# Editing an antibody Fv against the molybdopterin synthase sulfur carrier subunit

The target is the molybdopterin synthase sulfur carrier subunit from Pseudomonadota: MKVSVRLFGALSEYADPPQLELEVADGARIAEVRAGLRERLLATSPGFKEGLLRVSAFADSRRVLRDEDPVPGDGQLAILPPVSGG

The starting Fv, with its heavy chain (HC) and light chain (LC) each numbered sequentially: VH: QVQLVQSGAEVKKPGSSVKVSCKASGGSSGLGSIHWVRQAPGQGLEWMGIILTPVGTAYYNQRFKGRVTITADESTSTAYMELSSLRSEDTAVYYCARRNPSNPFNYGFAVWGQGTLVTVSS VL: DIVMTQTPLSLSVTPGQPASISCRSSQSLLYSLNMNSLHWYLQKPGQSPQLLIYEATNRASGVPDRFSGSGSGTDFTLKISRVEAEDVGVYYCMQWYQHPTTFGQGTKLEIK

Co-folded model of the target and the binder:
């Protein structure tokens, strides 16, 4: 299935528009999306700081999702890094 | 506050090239990704392209058919837009713009340069 | 390309009266988290554009509360509840849903 991930905050500097499409298996969980996003970002930006991705949370239109949660049926996700002050 | 300061106005002949600079200052987030937008006299806004600074990749409006090159130098916090094979219809004000680095949900172009007038005349 | 159509293209308003500007996109701008990739700018005479509204409904920092944005999908509206002399200029909608980023034609607002 195709998943669309909107990139927020510092992550938004890695795509234009700040959104990436990923292909994942039907019935995939958020952990698989995080892994696919990691591969995609490292392929296009070898200096990408993986720690940012590791601490960032996925969400759908309703709630924050955990890595063990299933991918939403509409394939629409956002990823939000922790907000620093300022 | 992040500010974008552009190079000064230029008068060019048809067939030549122009390179406009856009320097970021006053912020702690680096240059960021920089959009270029132009406005011909009395006309609307036209997006030319973007440079994604962490990736180093530029994307262009196909309307310009490869005449535009957008680059960045992170060490000087400066982006550049070069337009080649200039024509009289390229006479316009050229702007650089970026998102607000402090608001992760604001995808509008919150910071604009002052604009650079490029006049193409024989 | 996503075509952005503004109406009206010109608007002459008596000070203190409301104004409304429509922007229609040729395809939906709705994406994740029920957000719309639609932004409004004001370009005052002789100035660079300035952001008024981002993501269809959110006022940018420093923008007076007489400005409001609404709409979703393909139909969007910018409203000014009481037009003031400082509001003169050209208003543009913009989409950043896909490449190329495109603007509406502009709506020139003048004081009557």
């Amino acid at each position: 299935m195709k998943v669309s991930v909107r990139l927020f905050g510092a992550l938004s500097e890695y795509a234009d528009p700040p959104q990436l499409e990923l292909e994942v298996a039907d019935g995939a969980r958020i952990a698989e999306v995080r892994a696919g996003l990691r591969e995609r970002l490292l392929a296009t930006s070898p200096g990408f700081k993986e720690g940012l991705l590791r601490v960032s949370a996925f969400a759908d239109s309703r709630r924050v999702l955990r890595d063990e949660d299933p991918v939403p049926g509409d394939g629409q996700l956002a990823i939000l890094p922790p907000v620093s002050g300022g | 506050q992040v500010q974008l300061v552009q190079s000064g106005a230029e008068v060019k002949k048809p067939g030549s090239s122009v390179k406009v600079s856009c320097k970021a200052s006053g912020g702690s987030s680096g240059l960021g990704s920089i959009h270029w937008v132009r406005q011909a006299p009395g006309q609307g806004l036209e997006w030319m392209g973007i440079i994604l600074t962490p990736v180093g990749t530029a994307y262009y409006n196909q309307r310009f058919k490869g005449r535009v090159t957008i680059t960045a130098d992170e060490s000087t916090s400066t982006a550049y837009m070069e337009l080649s094979s200039l024509r009289s219809e390229d006479t316009a004000v050229y702007y650089c713009a970026r998102r607000n680095p402090s608001n992760p949900f604001n995808y509008g172009f919150a910071v604009w340069g002052q604009g650079t007038l490029v006049t193409v005349s024989s | 390309d996503i075509v952005m159509t503004q109406t009206p293209l010109s608007l002459s308003v008596t000070p203190g009266q409301p104004a409304s500007i429509s922007c229609r996109s040729s395809q939906s701008l709705l994406y994740s988290l029920n957000m719309n990739s639609l932004h409004w700018y004001l370009q005052k005479p002789g100035q660079s554009p300035q952001l008024l509204i981002y993501e269809a409904t959110n006022r940018a920092s420093g923008v007076p509360d007489r400005f409001s944005g609404s709409g979703s999908g393909t139909d969007f509206t910018l409203k000014i509840s009481r037009v003031e002399a400082e509001d003169v200029g050209v208003y543009y909608c913009m989409q950043w849903y896909q490449h190329p980023t495109t603007f509406g034609q502009g709506t020139k607002l003048e004081i009557k």

All structures and binding effects here are computed predictions, not measurements.

## 1. Candidate LC M35Q

Problem: Does the LC M35Q variant retain less predicted affinity than the starting design?

Solution: No, it retains about the same. In CDR-L1, LC Met35 rests against target Phe8, whereas the more polar glutamine only grazes that ring. LC Leu33 gains a contact with target Ser61. The methionine contact seems dispensable, but the edit offers no advantage and is dropped.

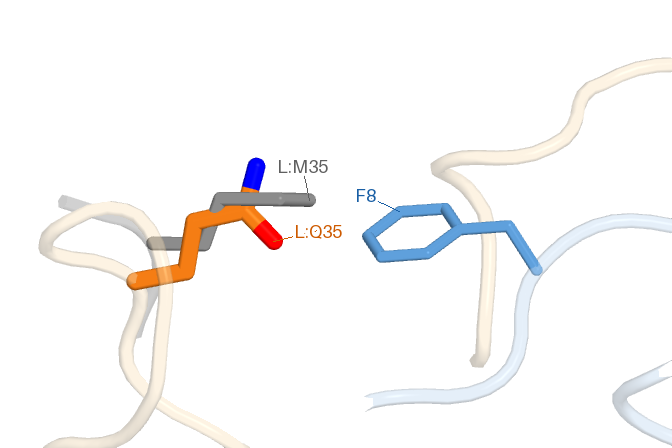
LC M35Q beside target Phe8, with the old side chain gray, the new one orange and the target blue. In every panel, a dashed line is a polar contact in that particular model; only those that persist from model to model count as bonds in the text.

## 2. Candidate HC R99N + LC Y31H

Problem: Does predicted binding survive HC R99N + LC Y31H intact?

Solution: Yes, essentially intact. HC Arg99 in CDR-H3 hydrogen-bonds to target Ser12 and forms a salt bridge with target Glu13; the shorter asparagine hardly reaches either. However, HC Arg98 takes over the salt bridge and HC Tyr107 gains a hydrogen bond to the target's Phe8 backbone, which may compensate. LC His31 lies against target Arg6 as tyrosine does. Neither edit is kept.

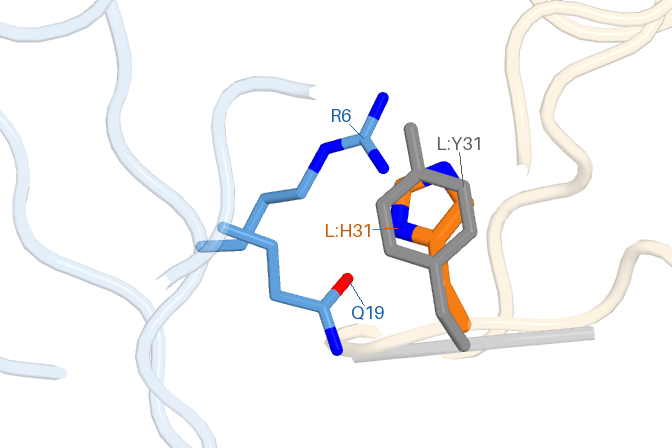
LC Y31H with target Arg6 and Gln19.

## 3. Candidate HC S33D

Problem: If HC S33D were made, would you expect a stronger or weaker binder?

Solution: Far weaker, by prediction. HC Ser33 in CDR-H1 hydrogen-bonds to target Glu13 through both backbone and side chain. The variant cannot be placed reliably, but aspartate would plausibly bring two negative charges together while removing a hydroxyl donor. Serine stays.

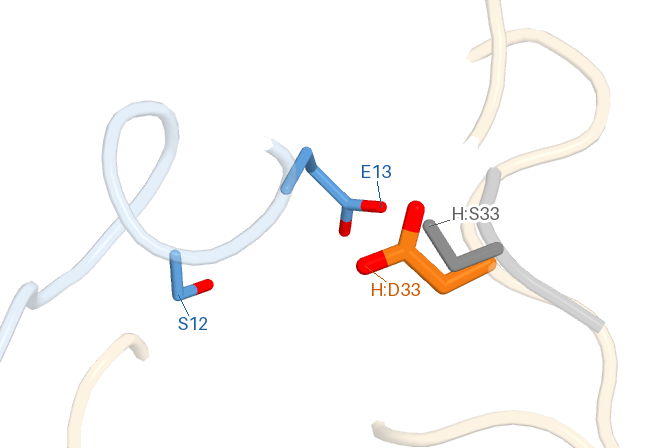
HC S33D laid onto the earlier design's pose, near target Ser12 and Glu13.

## 4. Candidate HC G32R + LC L33V

Problem: Is predicted binding lower or higher after HC G32R + LC L33V?

Solution: Much lower, so both are discarded. Beforehand, HC Gly32 brushes target Glu13, and LC Leu33 sits against target Phe8 and Ala78. Afterward, no dependable binding arrangement emerges. Arginine may crowd CDR-H1, or valine may fall short of the hydrophobic patch; their effects cannot be separated.

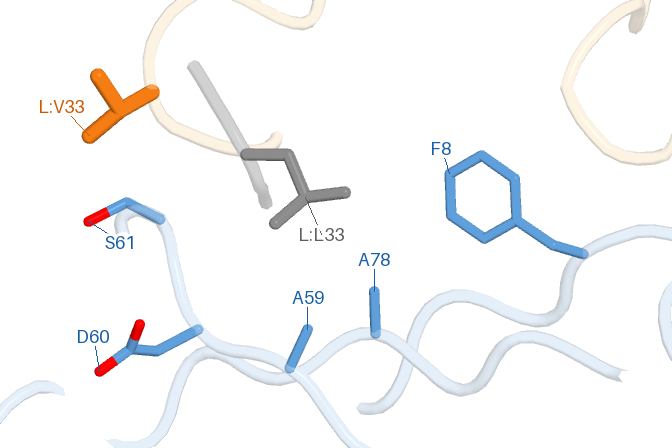
LC L33V with target Phe8, Ala59, Asp60, Ser61 and Ala78.

## 5. Candidate HC V55A + LC H99F

Problem: Does HC V55A + LC H99F leave less predicted affinity than the best design so far has?

Solution: Yes, it leaves less. HC Val55 in CDR-H2 contacts target Tyr14 and Thr44, while LC His99 in CDR-L3 hydrogen-bonds to target Asp16 and touches target Pro17. The variant's pose is uncertain. Alanine offers less packing surface and phenylalanine's ring cannot supply that hydrogen bond, so either could contribute. Neither is kept.

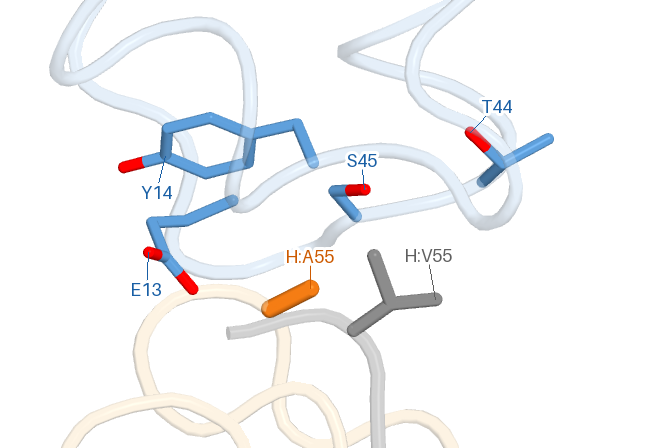
HC V55A with target Glu13, Tyr14, Thr44 and Ser45.

## 6. Candidate LC S32R + LC E55Q

Problem: Does modelled binding survive LC S32R + LC E55Q intact?

Solution: No, it weakens sharply. LC Ser32 hydrogen-bonds to the target's Leu77 backbone, while LC Glu55 in CDR-L2 has no consistent contact. With no reliable pose, one guess is that arginine is too large for this spot and is repelled by nearby target Arg6, though LC E55Q may also matter. Both are dropped.

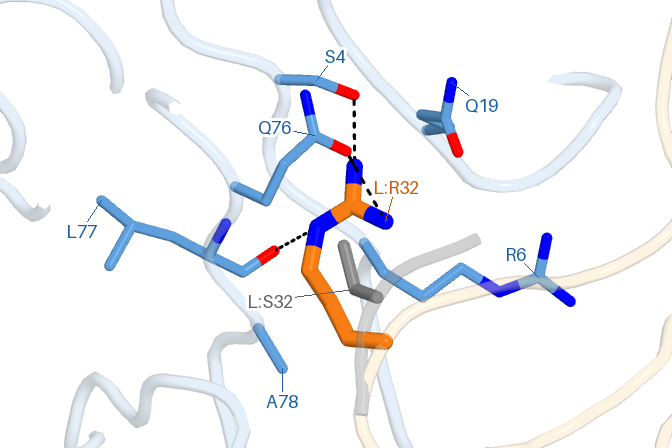
LC S32R with target residues including Arg6, Gln76, Leu77 and Ala78.

## 7. Candidate HC G32Y + HC R98N

Problem: Would you expect HC G32Y + HC R98N to give a stronger or weaker binder?

Solution: Weaker, in the prediction. HC position 32 only skims target Glu13 as either residue, and HC position 98 has no lasting target contact before or after. LC Ser32 gains a contact with target Ala78. These contacts do not explain the loss, and the starting design stands.

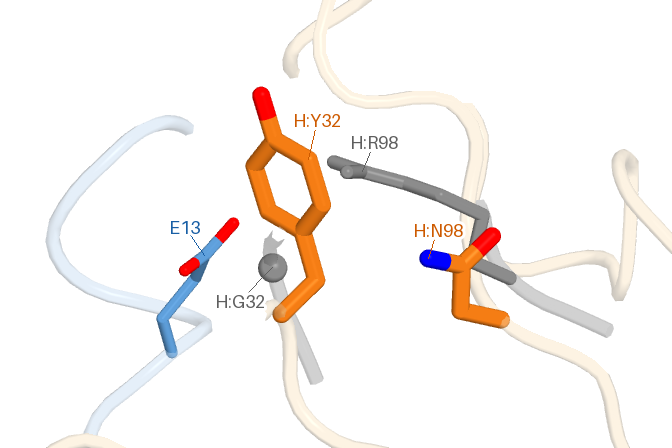
HC G32Y + HC R98N with target Glu13.

## 8. Candidate HC L31Y + LC H99S

Problem: Is computed binding lower or higher after HC L31Y + LC H99S?

Solution: Higher, and both edits are carried forward. LC Ser99 preserves histidine's hydrogen bond and packing with target Asp16, giving up target Pro17. HC position 31 makes no steady contact as either residue, while HC Leu52 trades target Asp16 for Tyr14. A compact hydroxyl may suit the aspartate, or the tyrosine may influence CDR-H1 shape; neither edit can be credited alone.

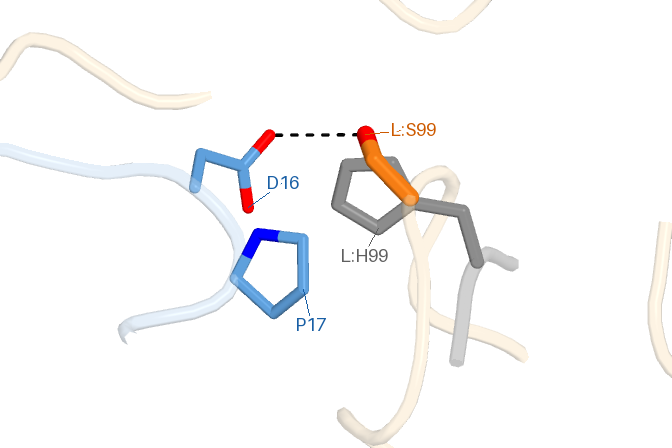
LC H99S with target Asp16 and Pro17.

## 9. Candidate LC L33A + LC S37E

Problem: Does the LC L33A + LC S37E variant retain less predicted affinity than the best design so far?

Solution: Yes, far less. LC Leu33 covers target Phe8, Asp60 and Ala78, and LC Ser37 just reaches target Arg6. The variant has no trustworthy pose. Alanine could leave a hydrophobic gap, and glutamate, despite complementing arginine's charge, might not fit. Both edits are set aside.

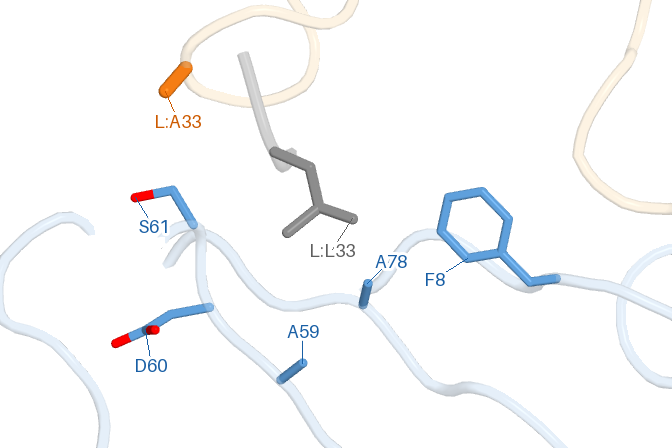
LC L33A laid onto the earlier design's pose, with target Phe8, Ala59, Asp60, Ser61 and Ala78.

## 10. Candidate HC Y107W

Problem: Does predicted binding survive HC Y107W intact?

Solution: No, it weakens. HC Tyr107 in CDR-H3 nestles among target Arg6, Phe8, Ser12 and Pro18 and hydrogen-bonds to the target's Leu7 backbone. Tryptophan touches Leu7 but loses that bond and the Arg6 contact, while LC Leu33 picks up target Ala59. The larger ring probably cannot align its donor with the backbone. The edit is dropped.

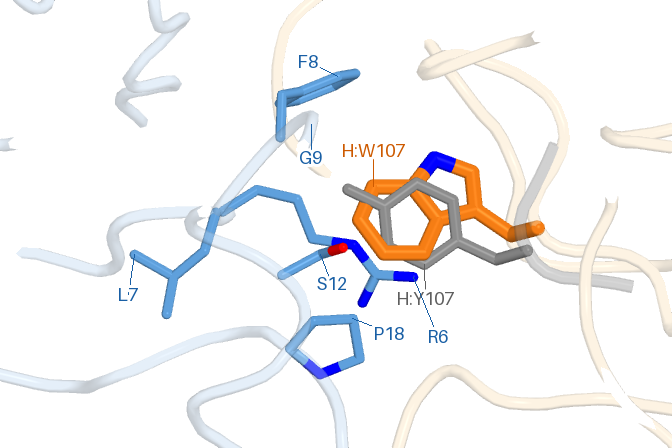
HC Y107W with target Arg6, Leu7, Phe8, Gly9, Ser12 and Pro18.

## 11. Candidate HC I50D

Problem: If HC I50D were made, would you predict a stronger or weaker binder?

Solution: The prediction is much weaker. HC Ile50 in CDR-H2 lies against target Asp16. No convincing pose is found for the variant, but replacing a nonpolar surface with a carboxylate beside another carboxylate likely causes repulsion. Isoleucine stays.

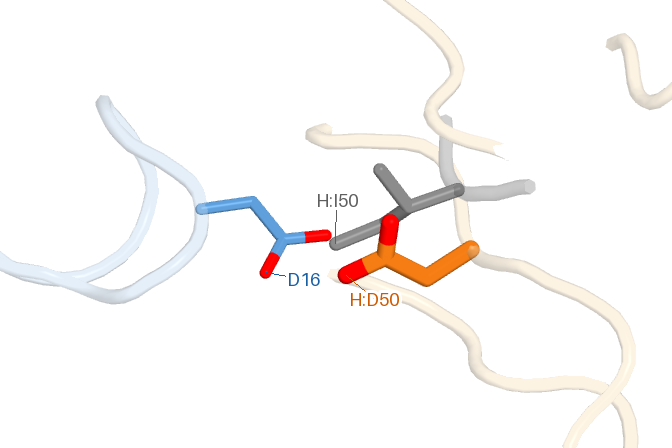
HC I50D with target Asp16.

## 12. Candidate HC Y107H

Problem: Is predicted binding lower or higher after HC Y107H?

Solution: Much higher, and the edit is carried forward. Histidine keeps tyrosine's hydrogen bond to the target's Leu7 backbone and its packing with target Arg6, Phe8 and Pro18, releasing Ser12. HC Arg99 and the HC Pro104 backbone both gain hydrogen bonds to the target's Gly9 backbone, and LC Ser32 meets target Gln76. The smaller ring appears to let CDR-H3 settle closer, consistent with tryptophan's opposite effect.

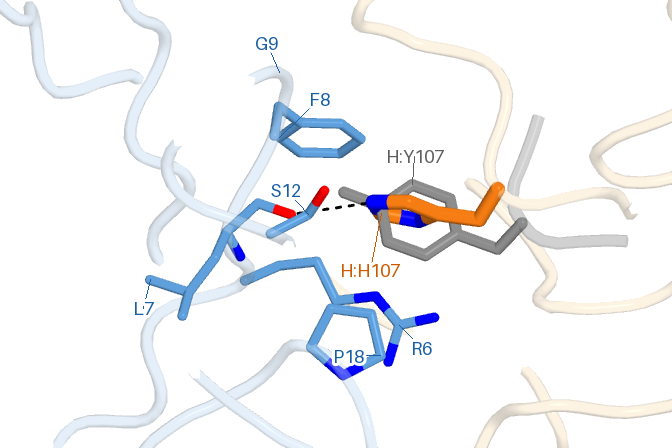
HC Y107H with target Arg6, Leu7, Phe8, Gly9, Ser12 and Pro18.

## 13. Candidate LC Y31F

Problem: Does the LC Y31F variant retain less computed affinity than the best design so far?

Solution: No, about the same. Phenylalanine contacts target Arg6 and Phe8 just as LC Tyr31 does, although LC Leu33 slips off target Phe8. The hydroxyl seems unnecessary; with candidate 2, this suggests that several flat rings can serve here. The edit is not adopted.

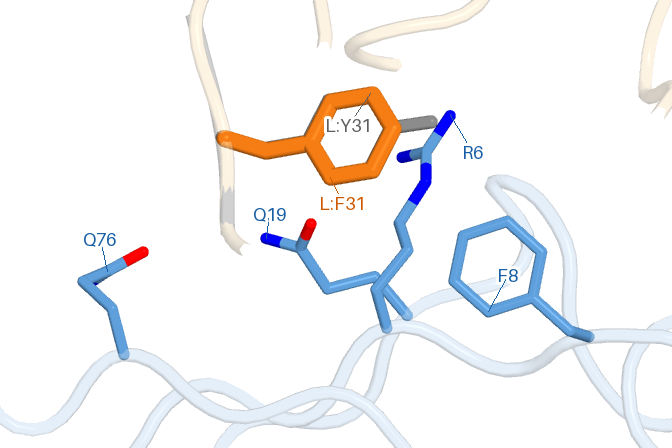
LC Y31F with target Arg6, Phe8, Gln19 and Gln76.

## 14. Candidate HC I50L

Problem: Does modelled binding survive HC I50L intact?

Solution: No, it weakens, so isoleucine stays. Leucine still touches target Asp16. Elsewhere, HC Arg99 moves a hydrogen bond from the backbone of target Gly9 to that of Ser12, HC His107 gains one to target Arg6, and LC Leu33 loses target Phe8. These mixed changes give no clear explanation, though different branching may alter how the Fv sits.

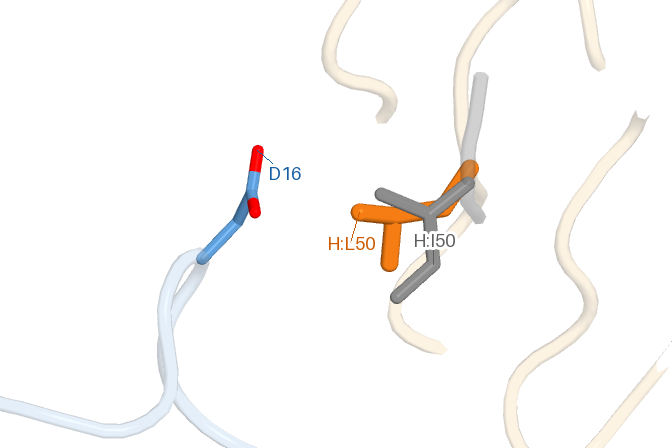
HC I50L with target Asp16.

## 15. Candidate HC P54V

Problem: Would you expect HC P54V to give a stronger or weaker binder?

Solution: Neither; predicted binding is comparable. Valine leans on target Glu13 and Tyr14 as HC Pro54 does, suggesting that either small nonpolar residue suffices. HC Arg99 again exchanges the backbone of target Gly9 for that of Ser12, and LC Trp96 gains packing against target Asp16. Proline is retained.

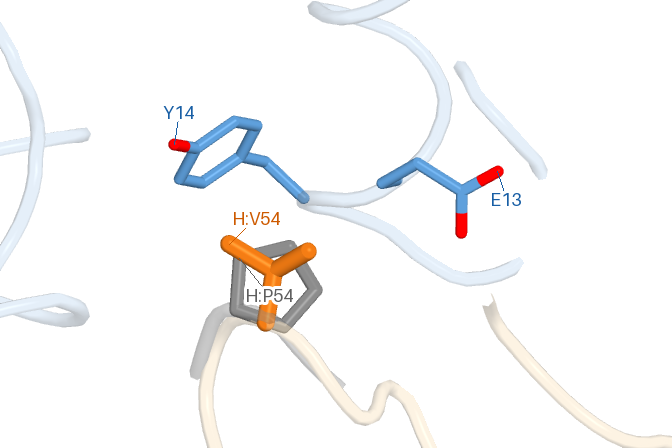
HC P54V with target Glu13 and Tyr14.

## 16. Candidate LC S32A

Problem: Is predicted binding lower or higher after LC S32A?

Solution: Higher, and the edit is kept. Alanine gives up serine's hydrogen bond to the target's Leu7­7 backbone, but still touches target Gln76 and Leu77 and adds Ala78. The HC Pro54 backbone gains a hydrogen bond to target Ser45, HC Val55 meets target Thr44, and LC Trp96 packs against target Asp16. A methyl group may fit this strand without the cost of stripping water from a hydroxyl.

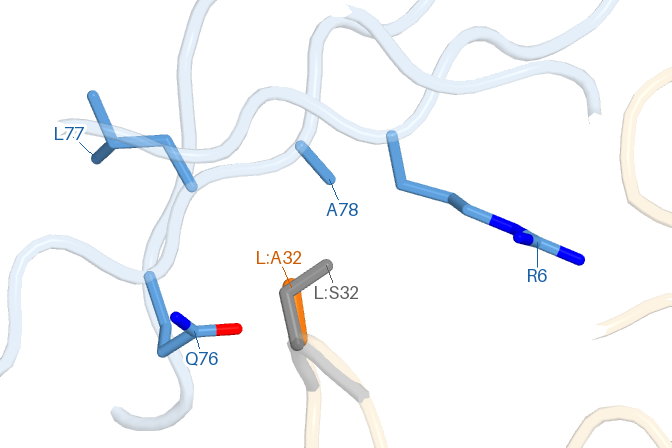
LC S32A with target Arg6, Gln76, Leu77 and Ala78.

## What this target wants

The best design overall carries HC L31Y + HC Y107H + LC S32A + LC H99S and is predicted to bind far better than the start, with a confidently modelled interface.

Its sequence is: VH: QVQLVQSGAEVKKPGSSVKVSCKASGGSSGYGSIHWVRQAPGQGLEWMGIILTPVGTAYYNQRFKGRVTITADESTSTAYMELSSLRSEDTAVYYCARRNPSNPFNHGFAVWGQGTLVTVSS VL: DIVMTQTPLSLSVTPGQPASISCRSSQSLLYALNMNSLHWYLQKPGQSPQLLIYEATNRASGVPDRFSGSGSGTDFTLKISRVEAEDVGVYYCMQWYQSPTTFGQGTKLEIK

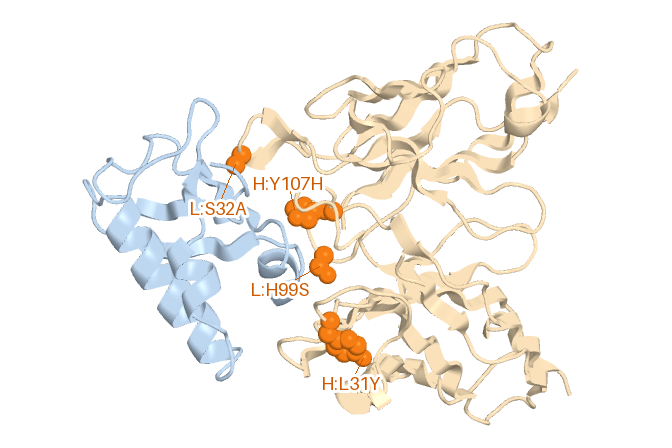
The final complex, with the target pale blue, the binder pale orange and side chains that differ from the start as orange spheres.

Around target Arg6 to Gly9, the predictions favor a compact, hydrogen-bonding ring at HC 107: histidine over tyrosine, and tyrosine over tryptophan. In the best design, HC Phe105 and LC Tyr31, Leu33 and Met35 surround target Phe8 with hydrophobic surface, while a small nonpolar residue at LC 32 suits the target's Gln76 to Ala78 strand.

At the acidic sites, the predictions favor hydrogen-bond donors flanked by nonpolar packing. HC Ser33 and Arg99 engage target Glu13, with HC Pro54 and Val55 against neighboring target Tyr14. LC Trp96 and Ser99 bond to target Asp16, beside HC Ile50, where even leucine is disfavored.

LC 31, LC 35 and HC 54 tolerate the replacements tried. The clearest things to avoid are acids at HC 33 or HC 50 and extra bulk at HC 107. Enlarging HC Gly32, shortening LC Leu33 and placing arginine at LC 32 also accompany weaker predicted binding, though each appears only alongside another edit.